# Mutating a minibinder against a DUF4325 domain-containing protein

The binder covered a mixed surface on a DUF4325 domain-containing protein from Gammaproteobacteria. On one side, loops presented phenylalanines, glycines and scattered charges. On the other, a helix displayed glutamates and tyrosines.

Target sequence: MTIEIDIARDFSKKPFGRNELDGKYSGKRFRDEHLLPALTASDDEILTVNLDGVERGFGSSFLEEAFAGLLRQNIGYDTLKNRLRIMTSNRDYESEIWEYIDEQNERDSA

Starting binder, 80 residues: DDDDDDDDDEEILEAFRELAEQGNEESYEEYLFYQRHRPYYRRLRRKYAAAGGGAGLSRRELRDYEYLRDFEKKIYKIIN

Here is the predicted structure of the unmutated complex.
Amino acid sequence: MTIEIDIARDFSKKPFGRNELDGKYSGKRFRDEHLLPALTASDDEILTVNLDGVERGFGSSFLEEAFAGLLRQNIGYDTLKNRLRIMTSNRDYESEIWEYIDEQNERDSA
Amino acid sequence: DDDDDDDDDEEILEAFRELAEQGNEESYEEYLFYQRHRPYYRRLRRKYAAAGGGAGLSRRELRDYEYLRDFEKKIYKIIN
Repeated sequence: MTIEIDIARDFSKKPFGRNELDGKYSGKRFRDEHLLPALTASDDEILTVNLDGVERGFGSSFLEEAFAGLLRQNIGYDTLKNRLRIMTSNRDYESEIWEYIDEQNERDSA
Repeated sequence: DDDDDDDDDEEILEAFRELAEQGNEESYEEYLFYQRHRPYYRRLRRKYAAAGGGAGLSRRELRDYEYLRDFEKKIYKIIN
């Protein structure tokens, strides 16, 4: 069973920025209003996040706060590895997201 | 020359404030985001120029440069 979130459909066609200081549709807001609820509603469902369809692409601060910020909000690294799937026509975004998650996990394990 | 962009800030900010008053708050937020990140963008632009392209930037820096360059281009279109 899969939970699907489409950023352009469900959140914003122009998401940008890290938190509310940058704008309304920030990485922090996407994490808190969409990612965390989806991950905490069950223990084992796959969460697929579709990145396509936004008008300007994604800045690094948005991706870092939204996805590595999940670890900062106590979602486990193994949970993300097992359940989080990134659907994107731009593989650089997926690679970047996992780089941020891995970097945060390394800081947490030190 | 970088100072020319700074000298225009008040005019550009007023233009975006007027757009927000007319209902386009989104463009105003985008300009404020760009303005806060402009020092970082200008540093990346200098590194890009000094290297003759993206080879002198890390992968992450190059992505940041290209992303912020898009905001700069949009700002020029709005105020011209």

All structures and binding changes here came from a computer model's assessment of predicted interfaces, and none was measured. The binder met the target through its second helix (contacts from positions 25 to 36) and third helix (59 to 74). Each design mutated the baseline, the best binder so far, and was compared with it.

## Design 1: R60D

Binder R60, on the third helix, formed salt bridges with target E99 and E103 and lay against Y100. With aspartate there, predicted affinity was far lower, and the model could not place the binder reliably. The reversal removed both bridges and probably put negative charge near the glutamates.

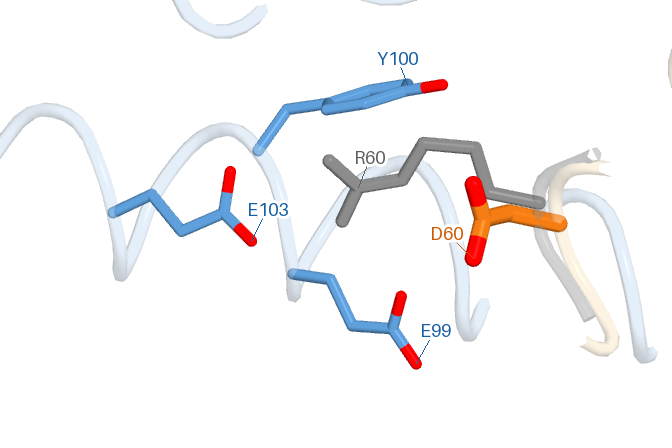
R60D near target E99, Y100 and E103, overlaid on the earlier pose, with the old side chain gray, the new one orange and target residues blue. Dashes in these pictures mark polar contacts in a single prediction; the discussion ignores those that don't recur across predictions.

## Design 2: F33Y, R60D, Y67F

R60D was joined by two aromatic swaps. Binder F33 had touched target F16, G17 and D22, while Y67 had covered F58 and G59. The combination was far inferior by the score. No dependable pose emerged, so the effects of adding one hydroxyl and removing another could not be separated from the charge reversal.

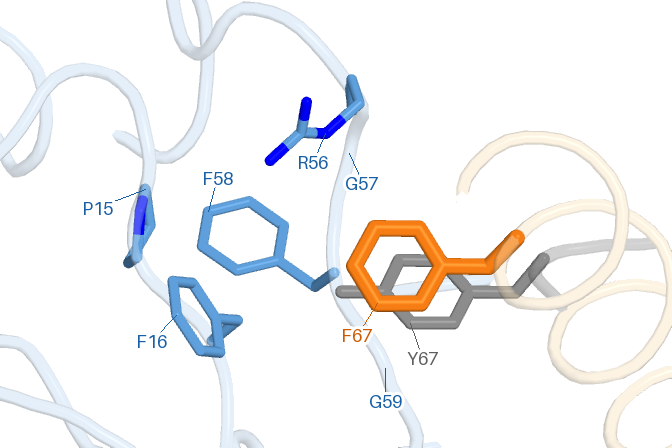
Y67F beside target F16 and the R56–G59 loop.

## Design 3: F33Y, R60D, K74S

F33Y and R60D were now combined with serine in place of binder K74, which had pressed against the like-charged target R56. The modelled interface improved greatly, and this design became the baseline.

Y33 kept the contacts of F33. D60 touched target S60 and hydrogen-bonded to Y100, while S74 only grazed R56. Binder R59 now lay along target E96, E99 and Y100, bridging to E99 and E103. Relief of repulsion at R56 plausibly helped, and R59 may have compensated for the missing arginine, but no mutation could be credited alone.

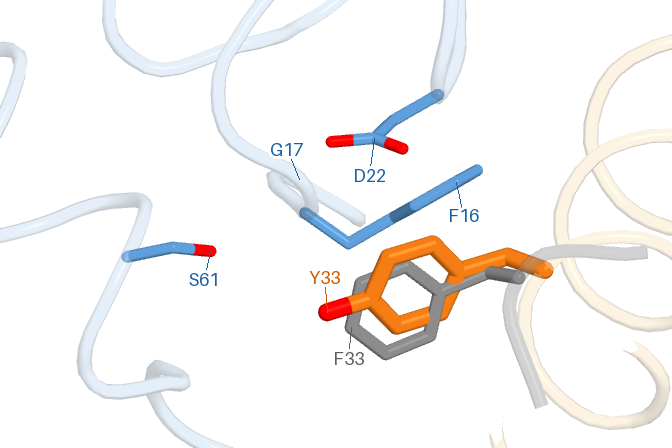
F33Y with target F16, G17, D22 and S61.

## Design 4: E26N

Binder E26, on the second helix, rested against target Y25. Asparagine made the design much less likely to bind, by the model, and left its placement uncertain. That modest contact did not explain so large a loss, although the negative charge may have mattered near target K14.

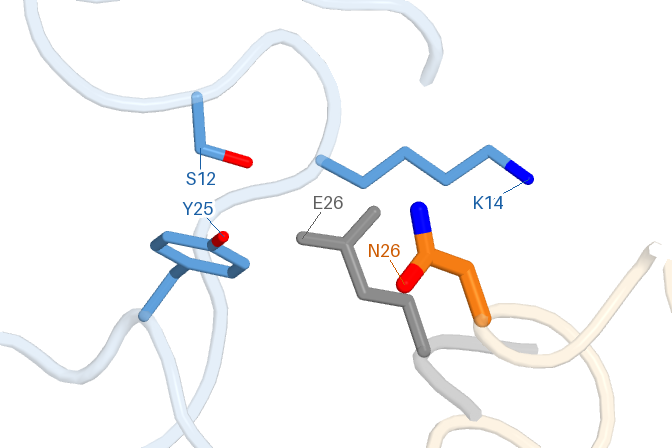
E26N near target S12, K14 and Y25.

## Design 5: R59W

Tryptophan replaced binder R59, which reached along the target's acidic helix to pair with E99 and E103. The mutation was computed to be strongly unfavorable, with no trustworthy pose. A bulky neutral ring presumably could not replace a flexible positive side chain among glutamates.

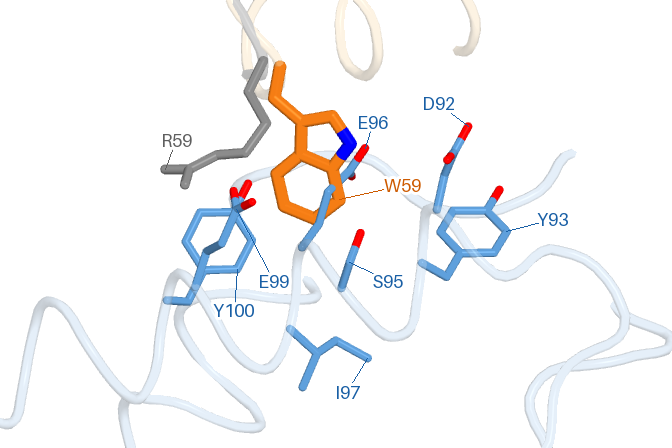
R59W overlaid on the earlier pose, near target Y93, E96, E99 and Y100.

## Design 6: E30Q

Binder E30 touched target F16 and formed a salt bridge with R56. Its neutral counterpart, glutamine, gave lower predicted affinity. Q30 kept the F16 contact but offered R56 only a hydrogen bond, and binder R59 lost its packing against the acidic helix. With the shape nearly unchanged, the missing charge was the likely cause.

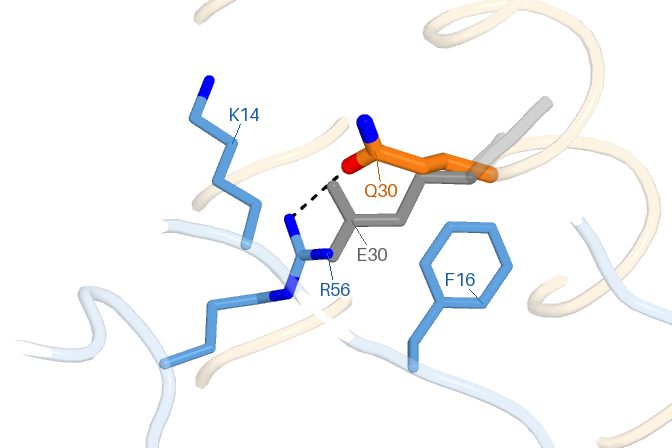
E30Q among target K14, F16 and R56.

## Design 7: E30W, R59S, S74A

These mutations replaced binder E30, paired with target R56; R59, paired with E99 and E103; and S74, at the fringe of R56. The modelled interface deteriorated sharply, and no reliable arrangement was found. Losing salt bridges on both sides of the site probably outweighed anything the new side chains offered.

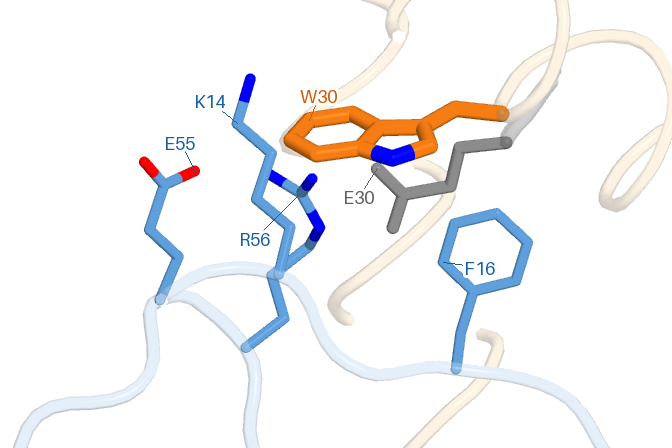
E30W overlaid on the earlier pose, with target K14, F16, E55 and R56.

## Design 8: S27E, Y67W, I78D

Binder S27 had hydrogen-bonded to target K14, Y67 had covered R56, F58 and G59, and I78 had brushed R56. By the score, the triple mutant was far inferior. E27 gained a salt bridge with K14, but D78 made no lasting contact, and W67 touched F16 instead of its former partners. The larger ring may have fitted that loop poorly, though it was not tested alone.

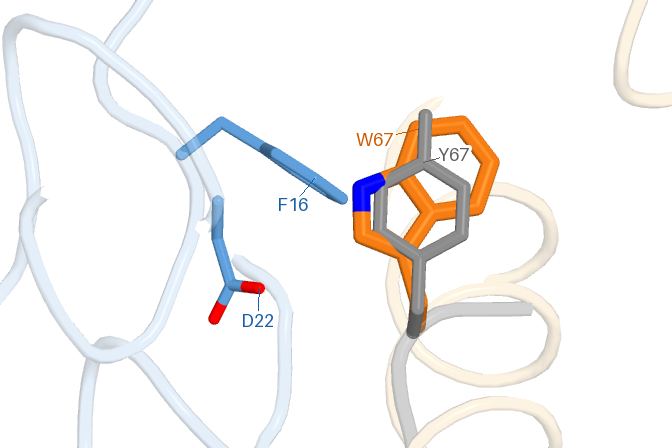
Y67W with target F16 and D22, showing the old binder overlaid on the new pose.

## Design 9: E26L, D70E, F71D

Binder E26 lay against target Y25, while D70 and F71 both contacted R56. Predicted affinity was much lower after the three substitutions, and the pose was unresolved. Added negative charge near R56 perhaps could not make up for the lost ring or the loss of E26.

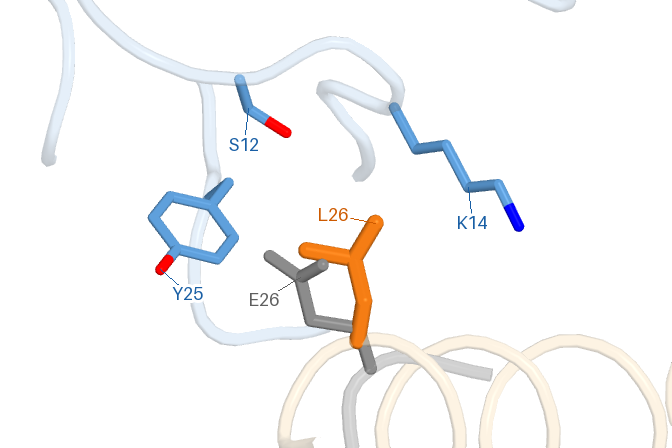
E26L near target S12, K14 and Y25.

## Design 10: E26S, E29F, Y33H

All three mutations fell on the binder's second helix. E26 had touched target Y25, E29 had hydrogen-bonded to the K24 backbone, and Y33 had covered F16, G17 and D22. The model judged this design far less likely to bind and gave it no settled position. Phenylalanine could not supply the side-chain hydrogen bond, and histidine offered less surface, but individual effects remained unknown.

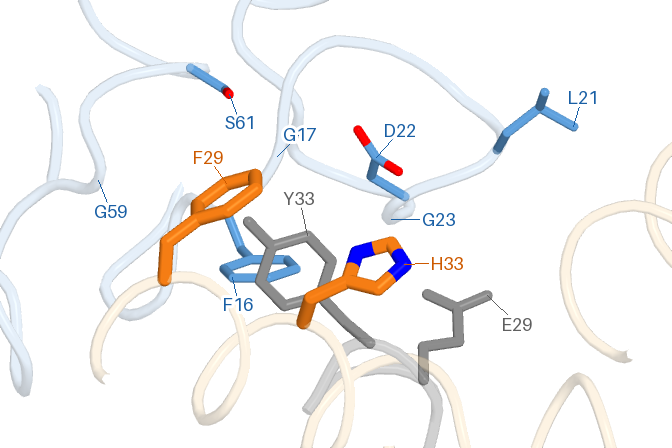
Y33H and E29F near target F16, G17 and L21–G23.

## Design 11: D64T

Binder D64 hydrogen-bonded to both the side chain and backbone of target S60. Threonine was computed to be highly unfavorable. T64 scarcely reached S60, and binder R59 lost its bridge to E103. A carboxylate is well suited to accepting hydrogen bonds near the start of a helix, where target S60 sat, and threonine probably could not reproduce that geometry.

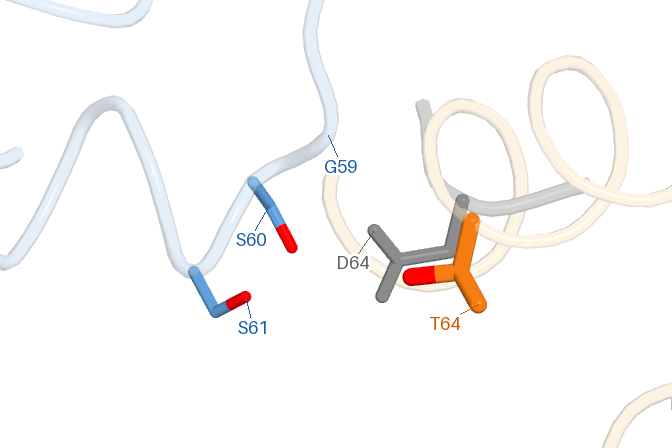
D64T beside target G59, S60 and S61.

## Design 12: Y33L, D64G, Y67H

This design altered binder Y33, over target F16, G17 and D22; D64, bonded to S60; and Y67, over R56, F58 and G59. It was greatly inferior by the score and could not be positioned with confidence. Both loop-covering side chains shrank, and glycine removed the carboxylate while possibly loosening the helix. Any of these could have contributed.

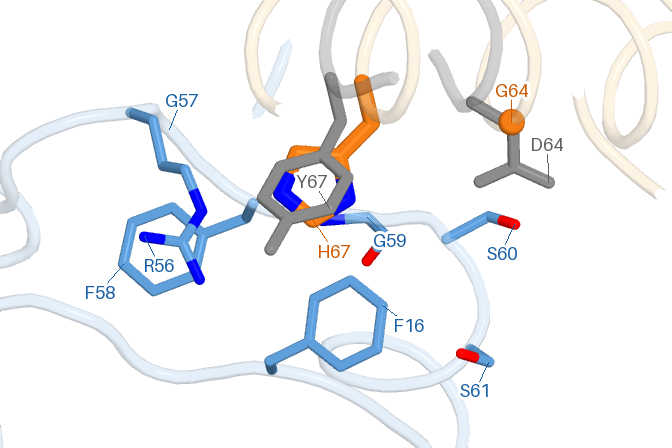
Y67H and D64G near target F16 and R56–S61.

## Design 13: E30I, R59E, F71W

Binder E30 and F71 both contacted target R56, and R59 bridged to E99 and E103. With all three replaced, the modelled interface deteriorated severely, leaving no credible pose. E59 would have faced like charges and I30 could not pair with R56, a likely explanation whatever W71 did.

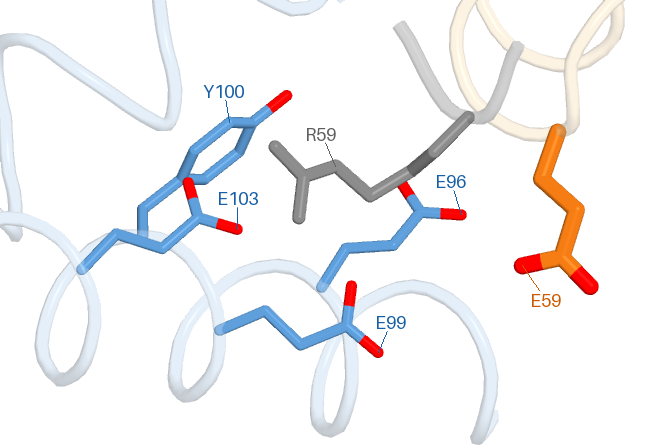
R59E overlaid on the earlier pose, with target E96, E99, Y100 and E103.

## Design 14: Y67F

This mutation removed only the hydroxyl of binder Y67, whose ring lay over target R56, F58 and G59. Predicted affinity was higher, and the design became the baseline.

F67 kept those contacts and added F16 and G57. Elsewhere, binder E30 gained a salt bridge with target K14, F71 reached F16, and S74 hydrogen-bonded to R56. The plain ring apparently settled more closely against the loops. Its presence in design 2 showed how companion mutations could mask a useful one.

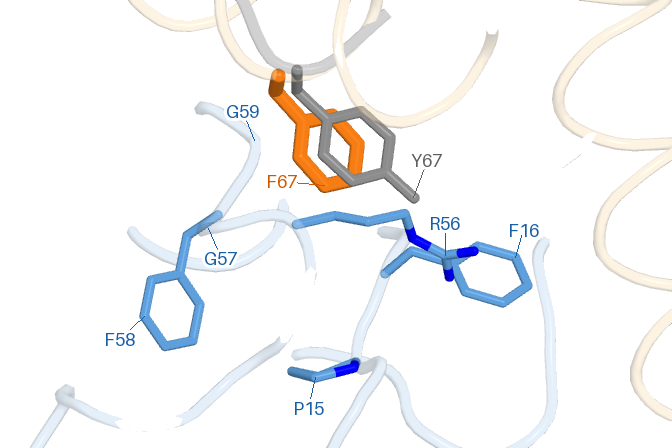
Y67F with target P15, F16 and R56–G59.

## Design 15: F67S

Serine replaced binder F67, which spanned target F16 and R56 through G59. By the model, binding became far less likely. S67 made only a hydrogen bond to the G57 backbone, and the binder's E30 and R36 lost their bridges to target K14 and D22, respectively. A small polar group seemed a poor substitute for broad ring contact.

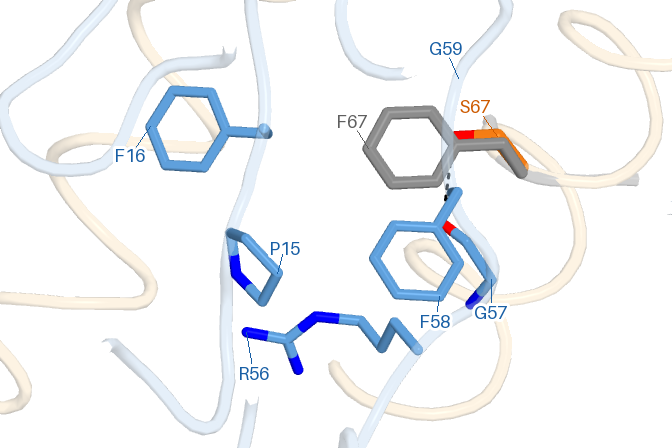
F67S with target P15, F16 and R56–G59.

## Design 16: R36K

Binder R36, on the second helix, formed a salt bridge with target D22. Lysine left predicted affinity essentially unchanged, and the baseline was retained. K36 made the same bridge, suggesting that either positive side chain could serve.

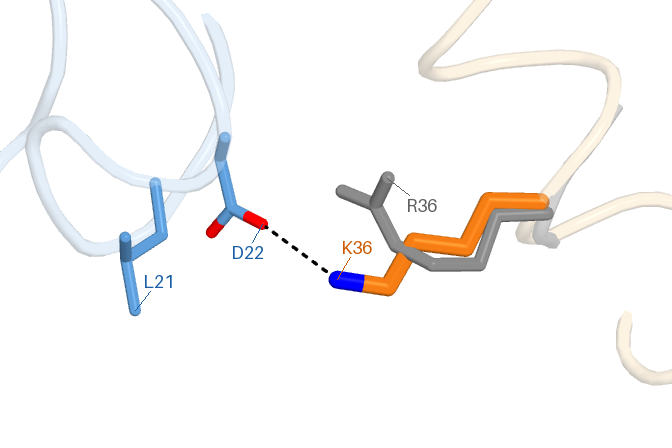
R36K beside target L21 and D22.

## What the predictions favored

Design 14 was best overall, carrying F33Y, R60D, Y67F and K74S. It was far superior to the start by the score, and its interface was predicted with confidence.

Final binder: DDDDDDDDDEEILEAFRELAEQGNEESYEEYLYYQRHRPYYRRLRRKYAAAGGGAGLSRDELRDYEFLRDFEKSIYKIIN

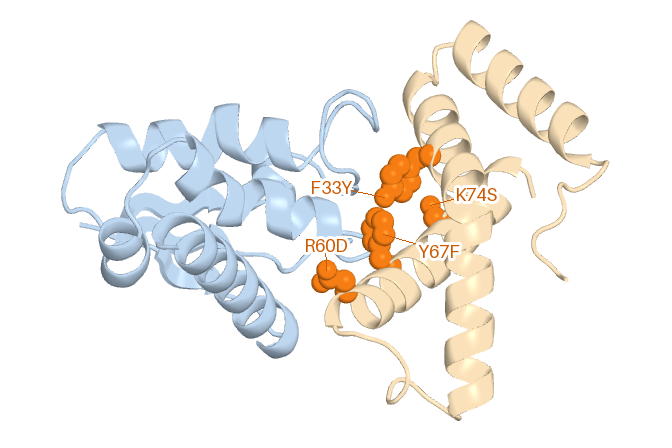
The final complex, with the target pale blue, the binder pale orange and side chains differing from the start as orange spheres.

The predictions favored aromatic cover for the target's loops. Binder position 67 did best with phenylalanine across target F16 and R56–G59, ahead of tyrosine and serine. Y33 and F71 also lay against F16, although their replacements were tested only in combinations.

Around those rings, the model favored matched polar groups: glutamate at binder position 30 for target K14 and R56, aspartate at 64 for S60, arginine at 59 for E99 and E103, and arginine or lysine at 36 for D22. Binder R63, never mutated, paired with target E96. Glutamate was also preferred at binder position 26, for unclear reasons.

Changes to avoid, by these predictions, were removing those charges, replacing the ring at 67 with a small polar group and, more tentatively, enlarging it or placing a positive side chain at 74 beside target R56. Aspartate at binder position 60 was unfavorable alone and entered the best design only together with Y33 and S74.